Researcher: The target is the cytotoxic translational repressor of a toxin-antitoxin stability system from Opitutae.

Target sequence: MYKVRISEQVEFFLRTLPPGPKHAVREAVARLASQKGQIKALENELSGFWRLRVGRYRVIFTYARPMTIDCLFAEERKLVYEVFGELMKEKLQGQQEKE

Starting minibinder: QSSYIEELKEELRRHPGEEGASSFEAIRVFQDIVFDFFLDSVAKEILANNMSREEREELFEEQYEEYMIIILAFLRELKAQGMPFRELDDQ

Predicted complex (target, then binder):
């Protein structure tokens, strides 16, 4: 079985989640040890990275020697889109105010 | 554009989140910088074309992949430089 490790970013991400989603994501990450879950190898420029999908959450990981999985980055795709939308509103308003 | 990427890399080297900063702080600073450049580019396109809501959402989806490519390239560099990892708490 693989040893599963997480970055500081993933640790922080997990800590900010409500109890239900936190448990689900944590369990899904733990199951990576037996290579189970919604796993996809990324391609092209992202070759060497892998993605674990847990509902609306994504965890990006890589394999390392010996028999290790390093989870690098976690995010909630829908939240990233929402934050982007709010920041876009601010920038568009800022541009008009500066004239 | 390659000069945009080089500028981002230089900015991150200059401000790795202060001396002794954790990899989390470096990732957060990098995300903020990339996201700001991403937003600036998208805002110009939206204003130039007076895009509808549907068009703005489509543009976001197209640009999000580029954002991910940049973020993951940065993470690859951090890992190569010894970014720390912790074992997932076992039971």
């Amino acid at each position: 079985m693989y040893k599963v490790r997480i970055s500081e970013q993933v640790e922080f991400f997990l800590r900010t989640l409500p109890p239900g989603p936190k448990h689900a994501v944590r369990e899904a990450v733990a199951r990576l040890a037996s290579q189970k879950g919604q796993i996809k190898a990324l391609e092209n420029e992202l070759s060497g990275f892998w993605r674990l999908r847990v509902g609306r959450y994504r965890v990006i990981f890589t394999y390392a020697r010996p028999m290790t999985i390093d989870c690098l980055f976690a995010e909630e795709r829908k939240l990233v889109y929402e934050v982007f939308g709010e920041l876009m509103k601010e920038k568009l308003q800022g541009q008009q105010e500066k004239e | 554009q390659s000069s945009y990427i080089e500028e981002l890399k230089e900015e991150l080297r200059r401000h790795p989140g202060e001396e002794g900063a954790s990899s989390f702080e470096a990732i957060r600073v990098f995300q903020d910088i990339v996201f700001d450049f991403f937003l600036d580019s998208v805002a110009k396109e939206i204003l130039a074309n007076n895009m509808s809501r549907e068009e703005r959402e489509e543009l976001f989806e197209e640009q999000y992949e580029e954002y991910m490519i940049i973020i993951l390239a940065f993470l690859r560099e951090l890992k190569a430089q010894g970014m720390p990892f912790r074992e997932l708490d076992d039971q």

Modeller: Every structure and every mutation's effect here is inferred from computational predictions, not measured.

Researcher: Round 1 makes binder mutations D36M, F60S and Y64F. What do the original residues touch?

Modeller: On the target, D36 forms a salt bridge with K91, F60 lies against V80, Y81 and F84, and Y64 hydrogen-bonds to R58 and E75. The variant underperforms in silico, leaving the start as the incumbent. The pose shifts, those polar links vanish and S60 reaches only target V80. Any of these losses could matter.

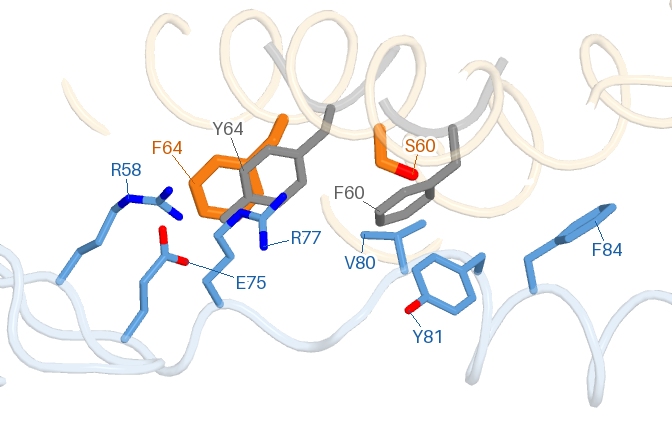
Y64F and F60S near target R58, E75, Y81 and F84, with old side chains gray, new ones orange and target residues blue. Only one of the repeated predictions is pictured each time, with dashes for its possible hydrogen bonds; some don't hold up in repeat predictions, and the text doesn't count them.

Researcher: What about D40S, E57D and D89K in round 2?

Modeller: D40 grazes target K91, E57 hydrogen-bonds to target Y81, and D89's backbone bonds to target R26. Predicted performance is about level, so the incumbent stays. D57 hardly reaches Y81, while K89 keeps the backbone bond, which needs no particular side chain.

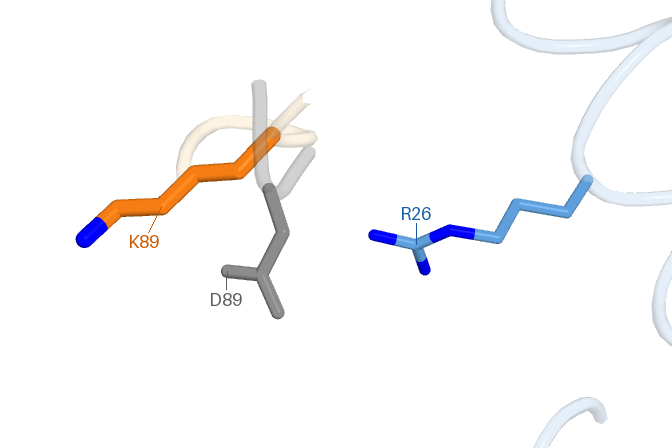
D89K beside target R26.

Researcher: Round 3 pairs F24A with R76Q.

Modeller: F24 contacts target E8, Q9 and F12; R76 bonds to target S47's backbone and rests on F49. The pair roughly ties in silico and is not kept. A24 retains E8 and Q76 retains F49, suggesting that the ring and the S47 bond are dispensable.

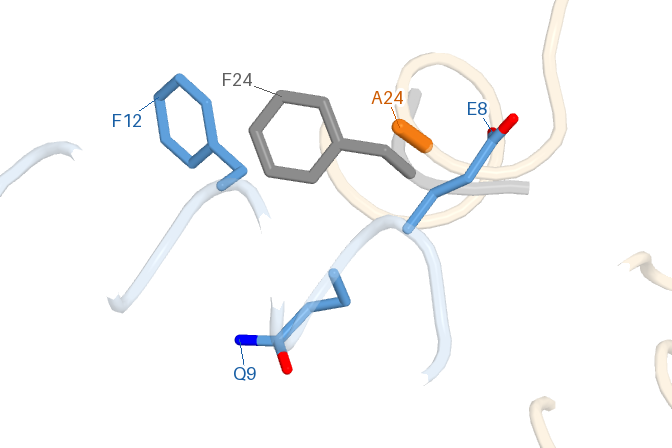
F24A beside target E8, Q9 and F12.

Researcher: And F24A with I69T and L75I, in round 4?

Modeller: Besides F24's contacts, I69 meets target E45 and L46, and L75 meets target F73. This combination outperforms in silico and becomes the incumbent. A24 touches E8 and Q9, T69 keeps both partners, and I75 adds target L72. That extra hydrophobic contact may help, though no mutation is isolated.

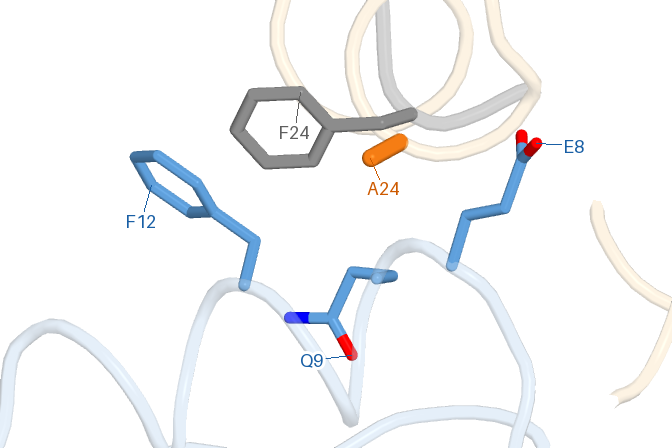
F24A with target E8, Q9 and F12.

Researcher: Round 5 brings L39A and E87I.

Modeller: L39, in binder helix 2, lies against target F84, L87, M88 and K91; E87, in the binder's tail loop, pairs with target K3. The variant outperforms in silico, and both mutations carry forward. A39 touches only L87 and K91, and I87 rests on K3 without a salt bridge. These reduced contacts don't explain the gain.

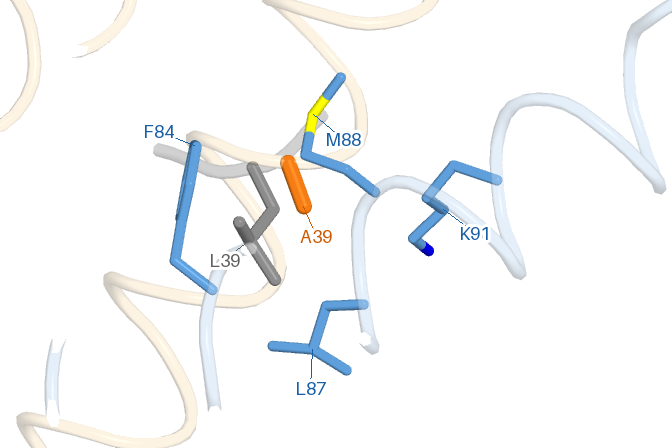
L39A facing target F84, L87, M88 and K91.

Researcher: How do A24D, A39L and D40N fare in round 6?

Modeller: A24 sits by target E8 and Q9, A39 by target L87 and K91, and D40 touches K91 and bonds to target Q95. Together they underperform in silico. L39 regains its earlier contacts and N40 bonds to K91, but binder D36 loses its bridge there. D24 also puts negative charge near E8, so repulsion may contribute.

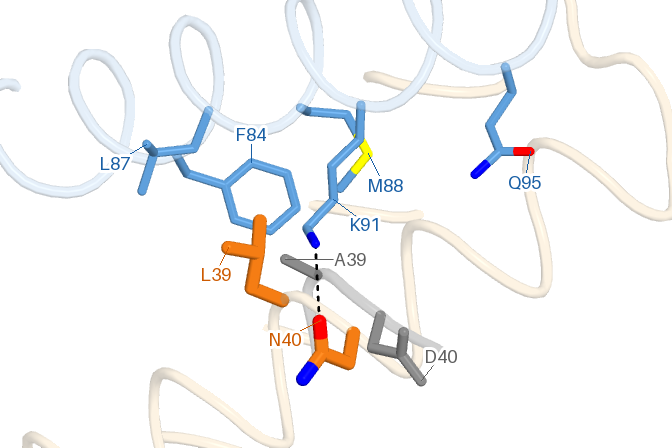
A39L and D40N near target F84, L87, M88, K91 and Q95.

Researcher: Round 7 tries A24Y, Q31N and L72M.

Modeller: A24 meets target E8 and Q9, Q31 meets target F73, and binder L72 meets target L46, F49 and I60. This set underperforms heavily in silico. Y24 adds target F12 and M72 adds target L72 and F73, while N31 nearly loses F73. Bulk at 24 or shorter reach at 31 might be responsible.

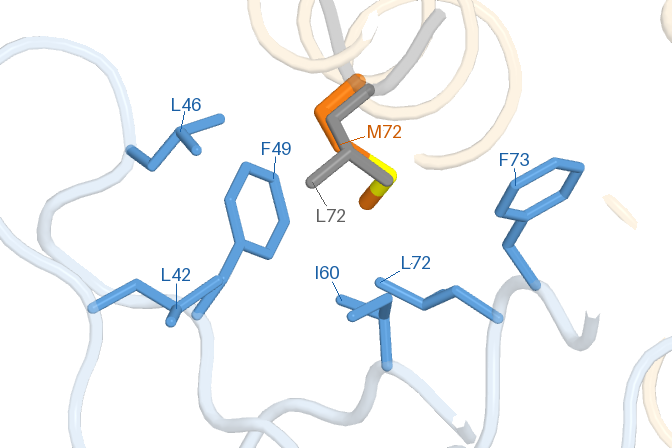
Binder L72M among target L46, F49, I60, L72 and F73.

Researcher: What happens with F35Y and F38D in round 8?

Modeller: Both rings face a target helix, F35 at V80, V83 and L87, and F38 at F84. In silico the pair underperforms by a wide margin, with no reliable placement on the target. Adding a hydroxyl and a charge probably suits this oily surface poorly.

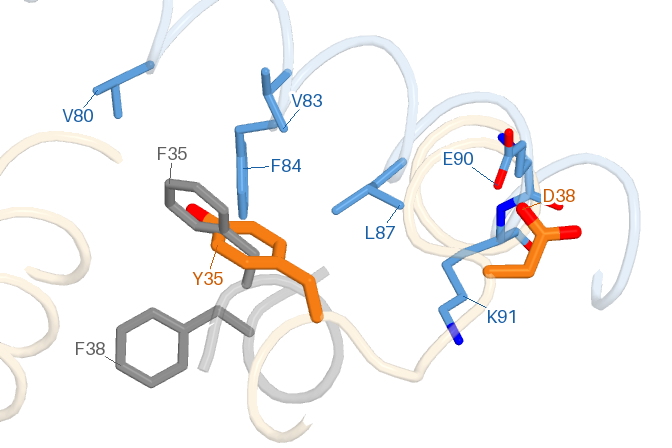
F35Y and F38D, laid onto the earlier design's pose, near target V80, V83, F84 and L87.

Researcher: Round 9 combines Y64F, I75M and F85V.

Modeller: Y64 bonds to target E75, I75 touches target L72 and F73, and F85 nestles among target R5, I6, S7, D70 and L72. The trio greatly underperforms in silico. The complex is too uncertain to read, but losing a hydroxyl and a large ring could each hurt.

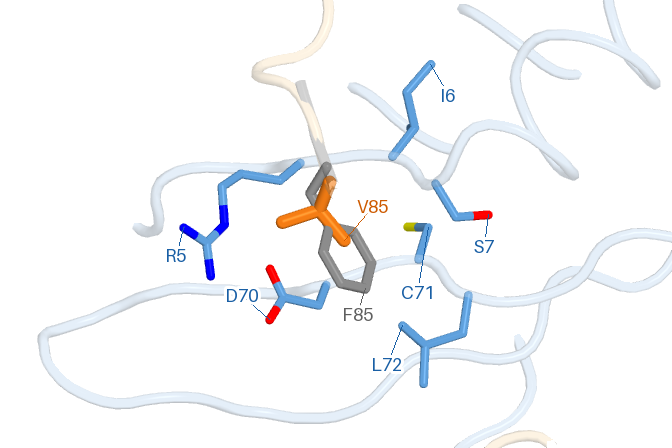
F85V near target R5, I6, S7, D70 and L72.

Researcher: And round 10, with I27A, Y64I and M83A?

Modeller: I27 contacts target Q9 and F73, Y64 lies on target R77 and V80 while bonding to E75, and M83 brushes target S7 and L72. The variant underperforms severely in silico, again without a dependable pose. All three side chains shrink, plausibly removing too much contact surface.

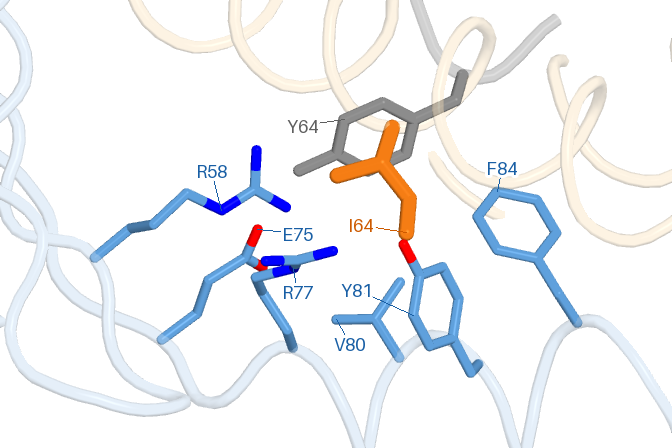
Y64I near target E75, R77, V80 and Y81.

Researcher: Round 11 makes E61K, F85W and R86K.

Modeller: E61 bonds to target Y81, F85 occupies its pocket by target I6, and R86 pairs with I6's backbone and target E11. This underperforms in silico. W85 and K86 keep those partners, but K61 has no stable contact. Charge reversal near target R77, or tryptophan's bulk, may be the cost.

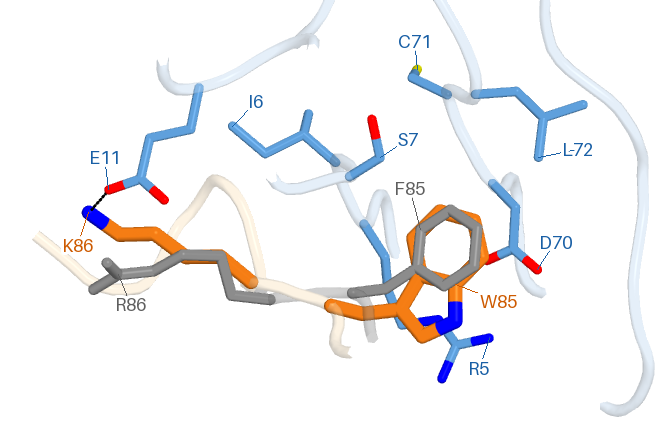
F85W and R86K beside target R5, I6, S7, E11, D70 and L72.

Researcher: What do F35W, R76M and M83K do in round 12?

Modeller: F35 covers target V80, V83 and L87, R76 engages target S47 and F49, and M83 skims target S7 and L72. The result underperforms sharply in silico. In a shifted pose, W35 keeps only V83, M76 only F49, and K83 nothing steady. Losing the S47 bond was tolerated earlier, so I suspect the larger ring or the new charge.

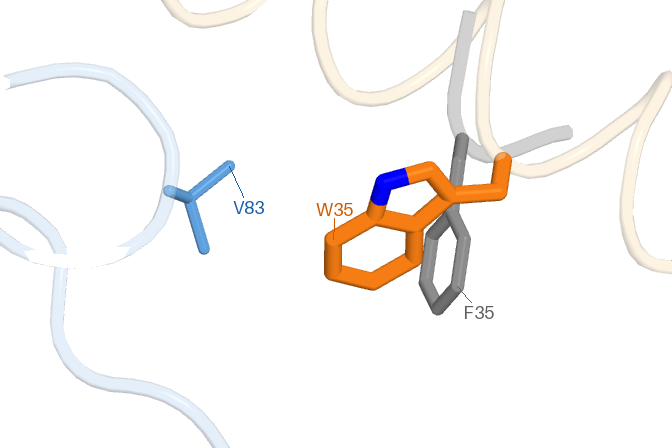
F35W by target V83, with the old binder laid onto the new pose.

Researcher: Round 13 is A24V with A39S.

Modeller: A24 touches target E8 and Q9, and A39 target L87 and K91. In silico, the pair underperforms. V24 adds target F12, and S39 sits on target F84 and L87. Serine may be too polar there, although valine could also be responsible.

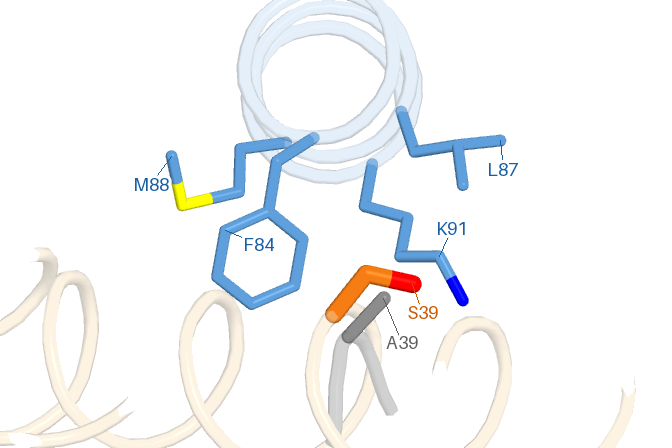
A39S facing target F84, L87, M88 and K91.

Researcher: How about V42A, E61D and L72M in round 14?

Modeller: V42 rests on target F84 and M88, E61 bonds to target Y81, and binder L72 contacts target L46, F49 and I60. This set outperforms in silico and replaces the round 5 incumbent. A42 largely withdraws as binder A39 picks up F84 and M88. D61 adds a salt bridge to target R77, and M72 extends to target L72 and F73. A closer fit may explain it, and methionine alone now seems an unlikely cause of round 7's drop.

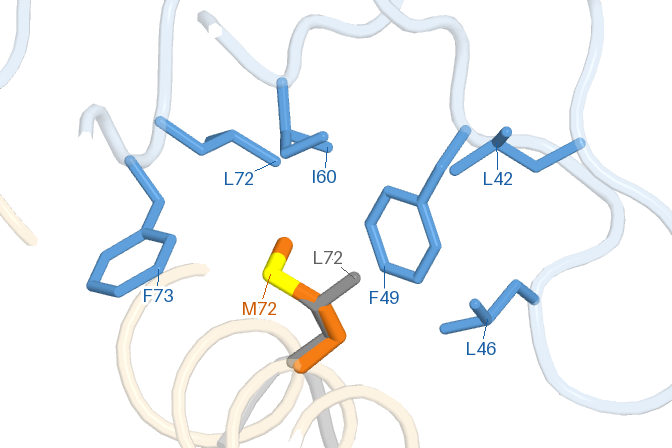
Binder L72M with target L46, F49, I60, L72 and F73.

Researcher: Round 15 introduces Y67F, F85I and R86F.

Modeller: Y67 bonds to target E75, F85 fills its pocket, and R86 holds target I6 and E11. The variant falls far behind, underperforming in silico. F67 loses steady contact, while I85 and F86 only brush the target, suggesting a loosened tail.

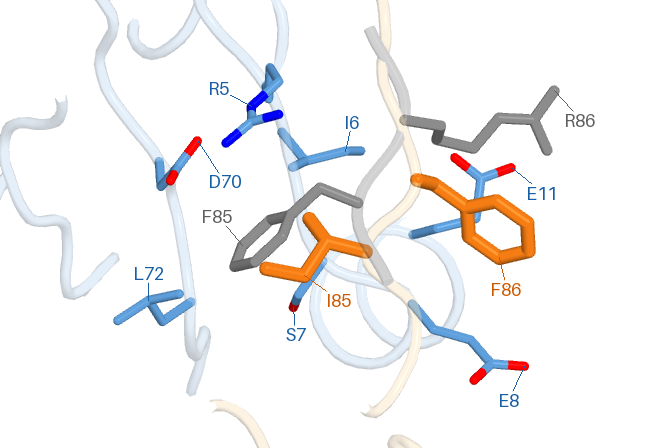
R86F and F85I near target R5, I6, S7, E11 and L72.

Researcher: And L47G, F60Y and K79I in round 16?

Modeller: L47 touches target L92, Q95 and Q96, F60 touches target Y81, F84 and M88, and K79 pairs with target D70. They underperform greatly in silico. G47 retains almost nothing, Y60 adds target G85, and I79 trades the salt bridge for target L72. The lost contacts may matter, as may glycine's tendency to weaken helices.

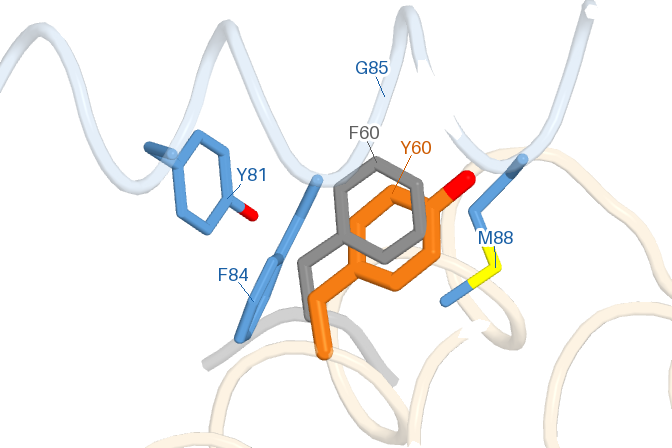
F60Y beside target Y81, F84, G85 and M88.

Researcher: Round 17 pairs E62K with R76Q.

Modeller: E62 has no lasting target partner; R76 engages target S47 and F49. Performance in silico is essentially unchanged, and the incumbent stands. K62 stays unengaged and Q76 keeps F49, so the S47 bond again looks optional.

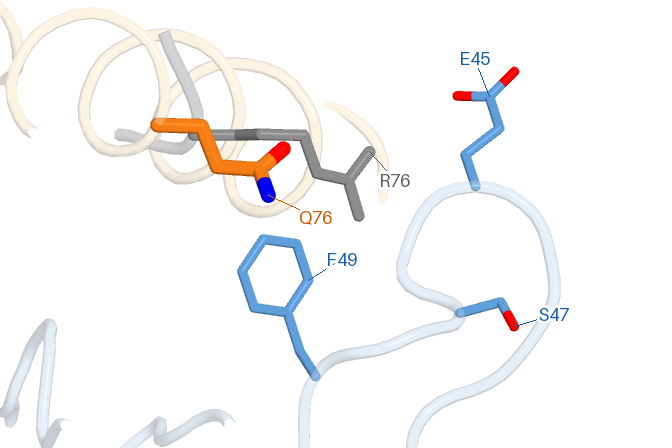
R76Q near target E45, S47 and F49.

Researcher: What of F35L, K44N and D61E in round 18?

Modeller: F35 contacts target V80 and V83, K44 grazes target Q95, and D61 links target R77 and Y81. The variant roughly matches the incumbent in silico and is not adopted. L35 makes only light contact, N44 bonds to Q95, and E61 keeps the R77 bridge. Either acid at 61 appears workable.

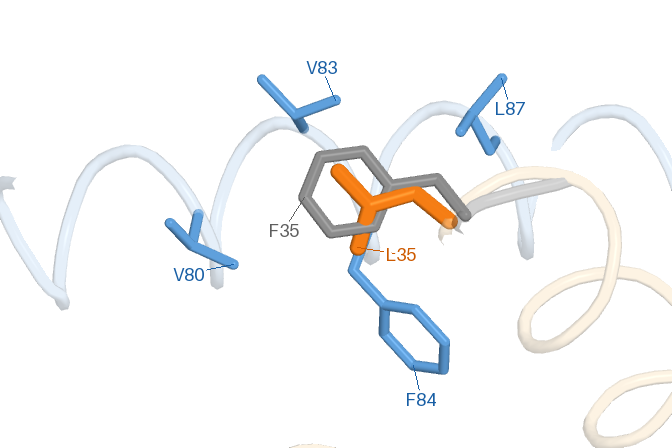
F35L facing target V80, V83, F84 and L87.

Researcher: Round 19 makes D40T, Y67F and I75D.

Modeller: D40 touches target K91, Y67 target E75 and V80, and I75 target L72 and F73. In silico this underperforms by a large margin. The binder sits differently, with T40 on target L46, F49 and I60, F67 on target F84, and D75 unengaged. Placing a charge against hydrophobic residues plausibly disfavors the earlier pose.

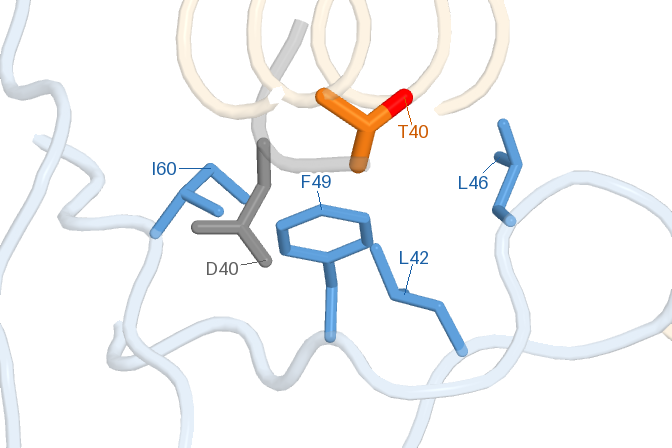
D40T near target L46, F49 and I60, with the old binder laid onto the new pose.

Researcher: Which design is best overall?

Modeller: The round 14 design, carrying F24A, L39A, V42A, E61D, I69T, L72M, L75I and E87I. It far outperforms the start in silico, with a confidently predicted interface.

Final sequence: QSSYIEELKEELRRHPGEEGASSAEAIRVFQDIVFDFFADSAAKEILANNMSREEREELFDEQYEEYMTIIMAFIRELKAQGMPFRILDDQ

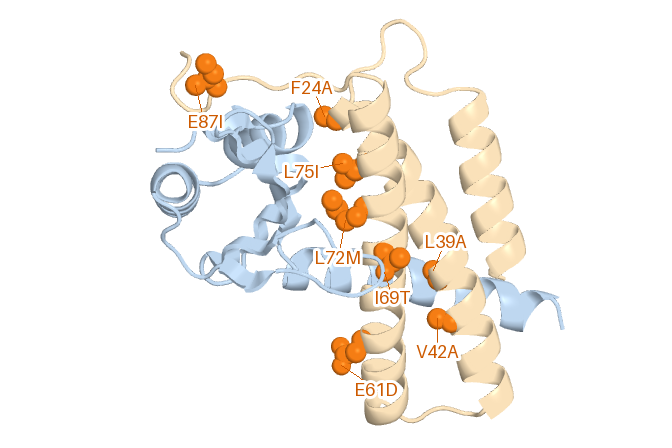
The final complex, with the target pale blue, the binder pale orange and side chains that differ from the start as orange spheres.

Researcher: What does this target want from a binder?

Modeller: Mutations came in groups, so individual preferences are inferred. Against the target's V80 to L92 helix, the predictions favor hydrophobic binder residues at 35, 38 and 60, with small alanines at 39 and 42. The target's patch around F49, I60, L72 and F73 suits binder M72 and I75. The tail favors F85 in its pocket, with binder R86 and L88 pairing backbone to backbone with target I6 and V4.

The favored polar links are binder Y64 and Y67 to target E75, an acid at 61 to target R77, D36 to target K91, and K79 to target D70. Alanine suits binder position 24. The predictions argue against acids at binder 24, 38 or 75, lysine at 61, larger rings at 35, and replacing Y64, Y67 or F85.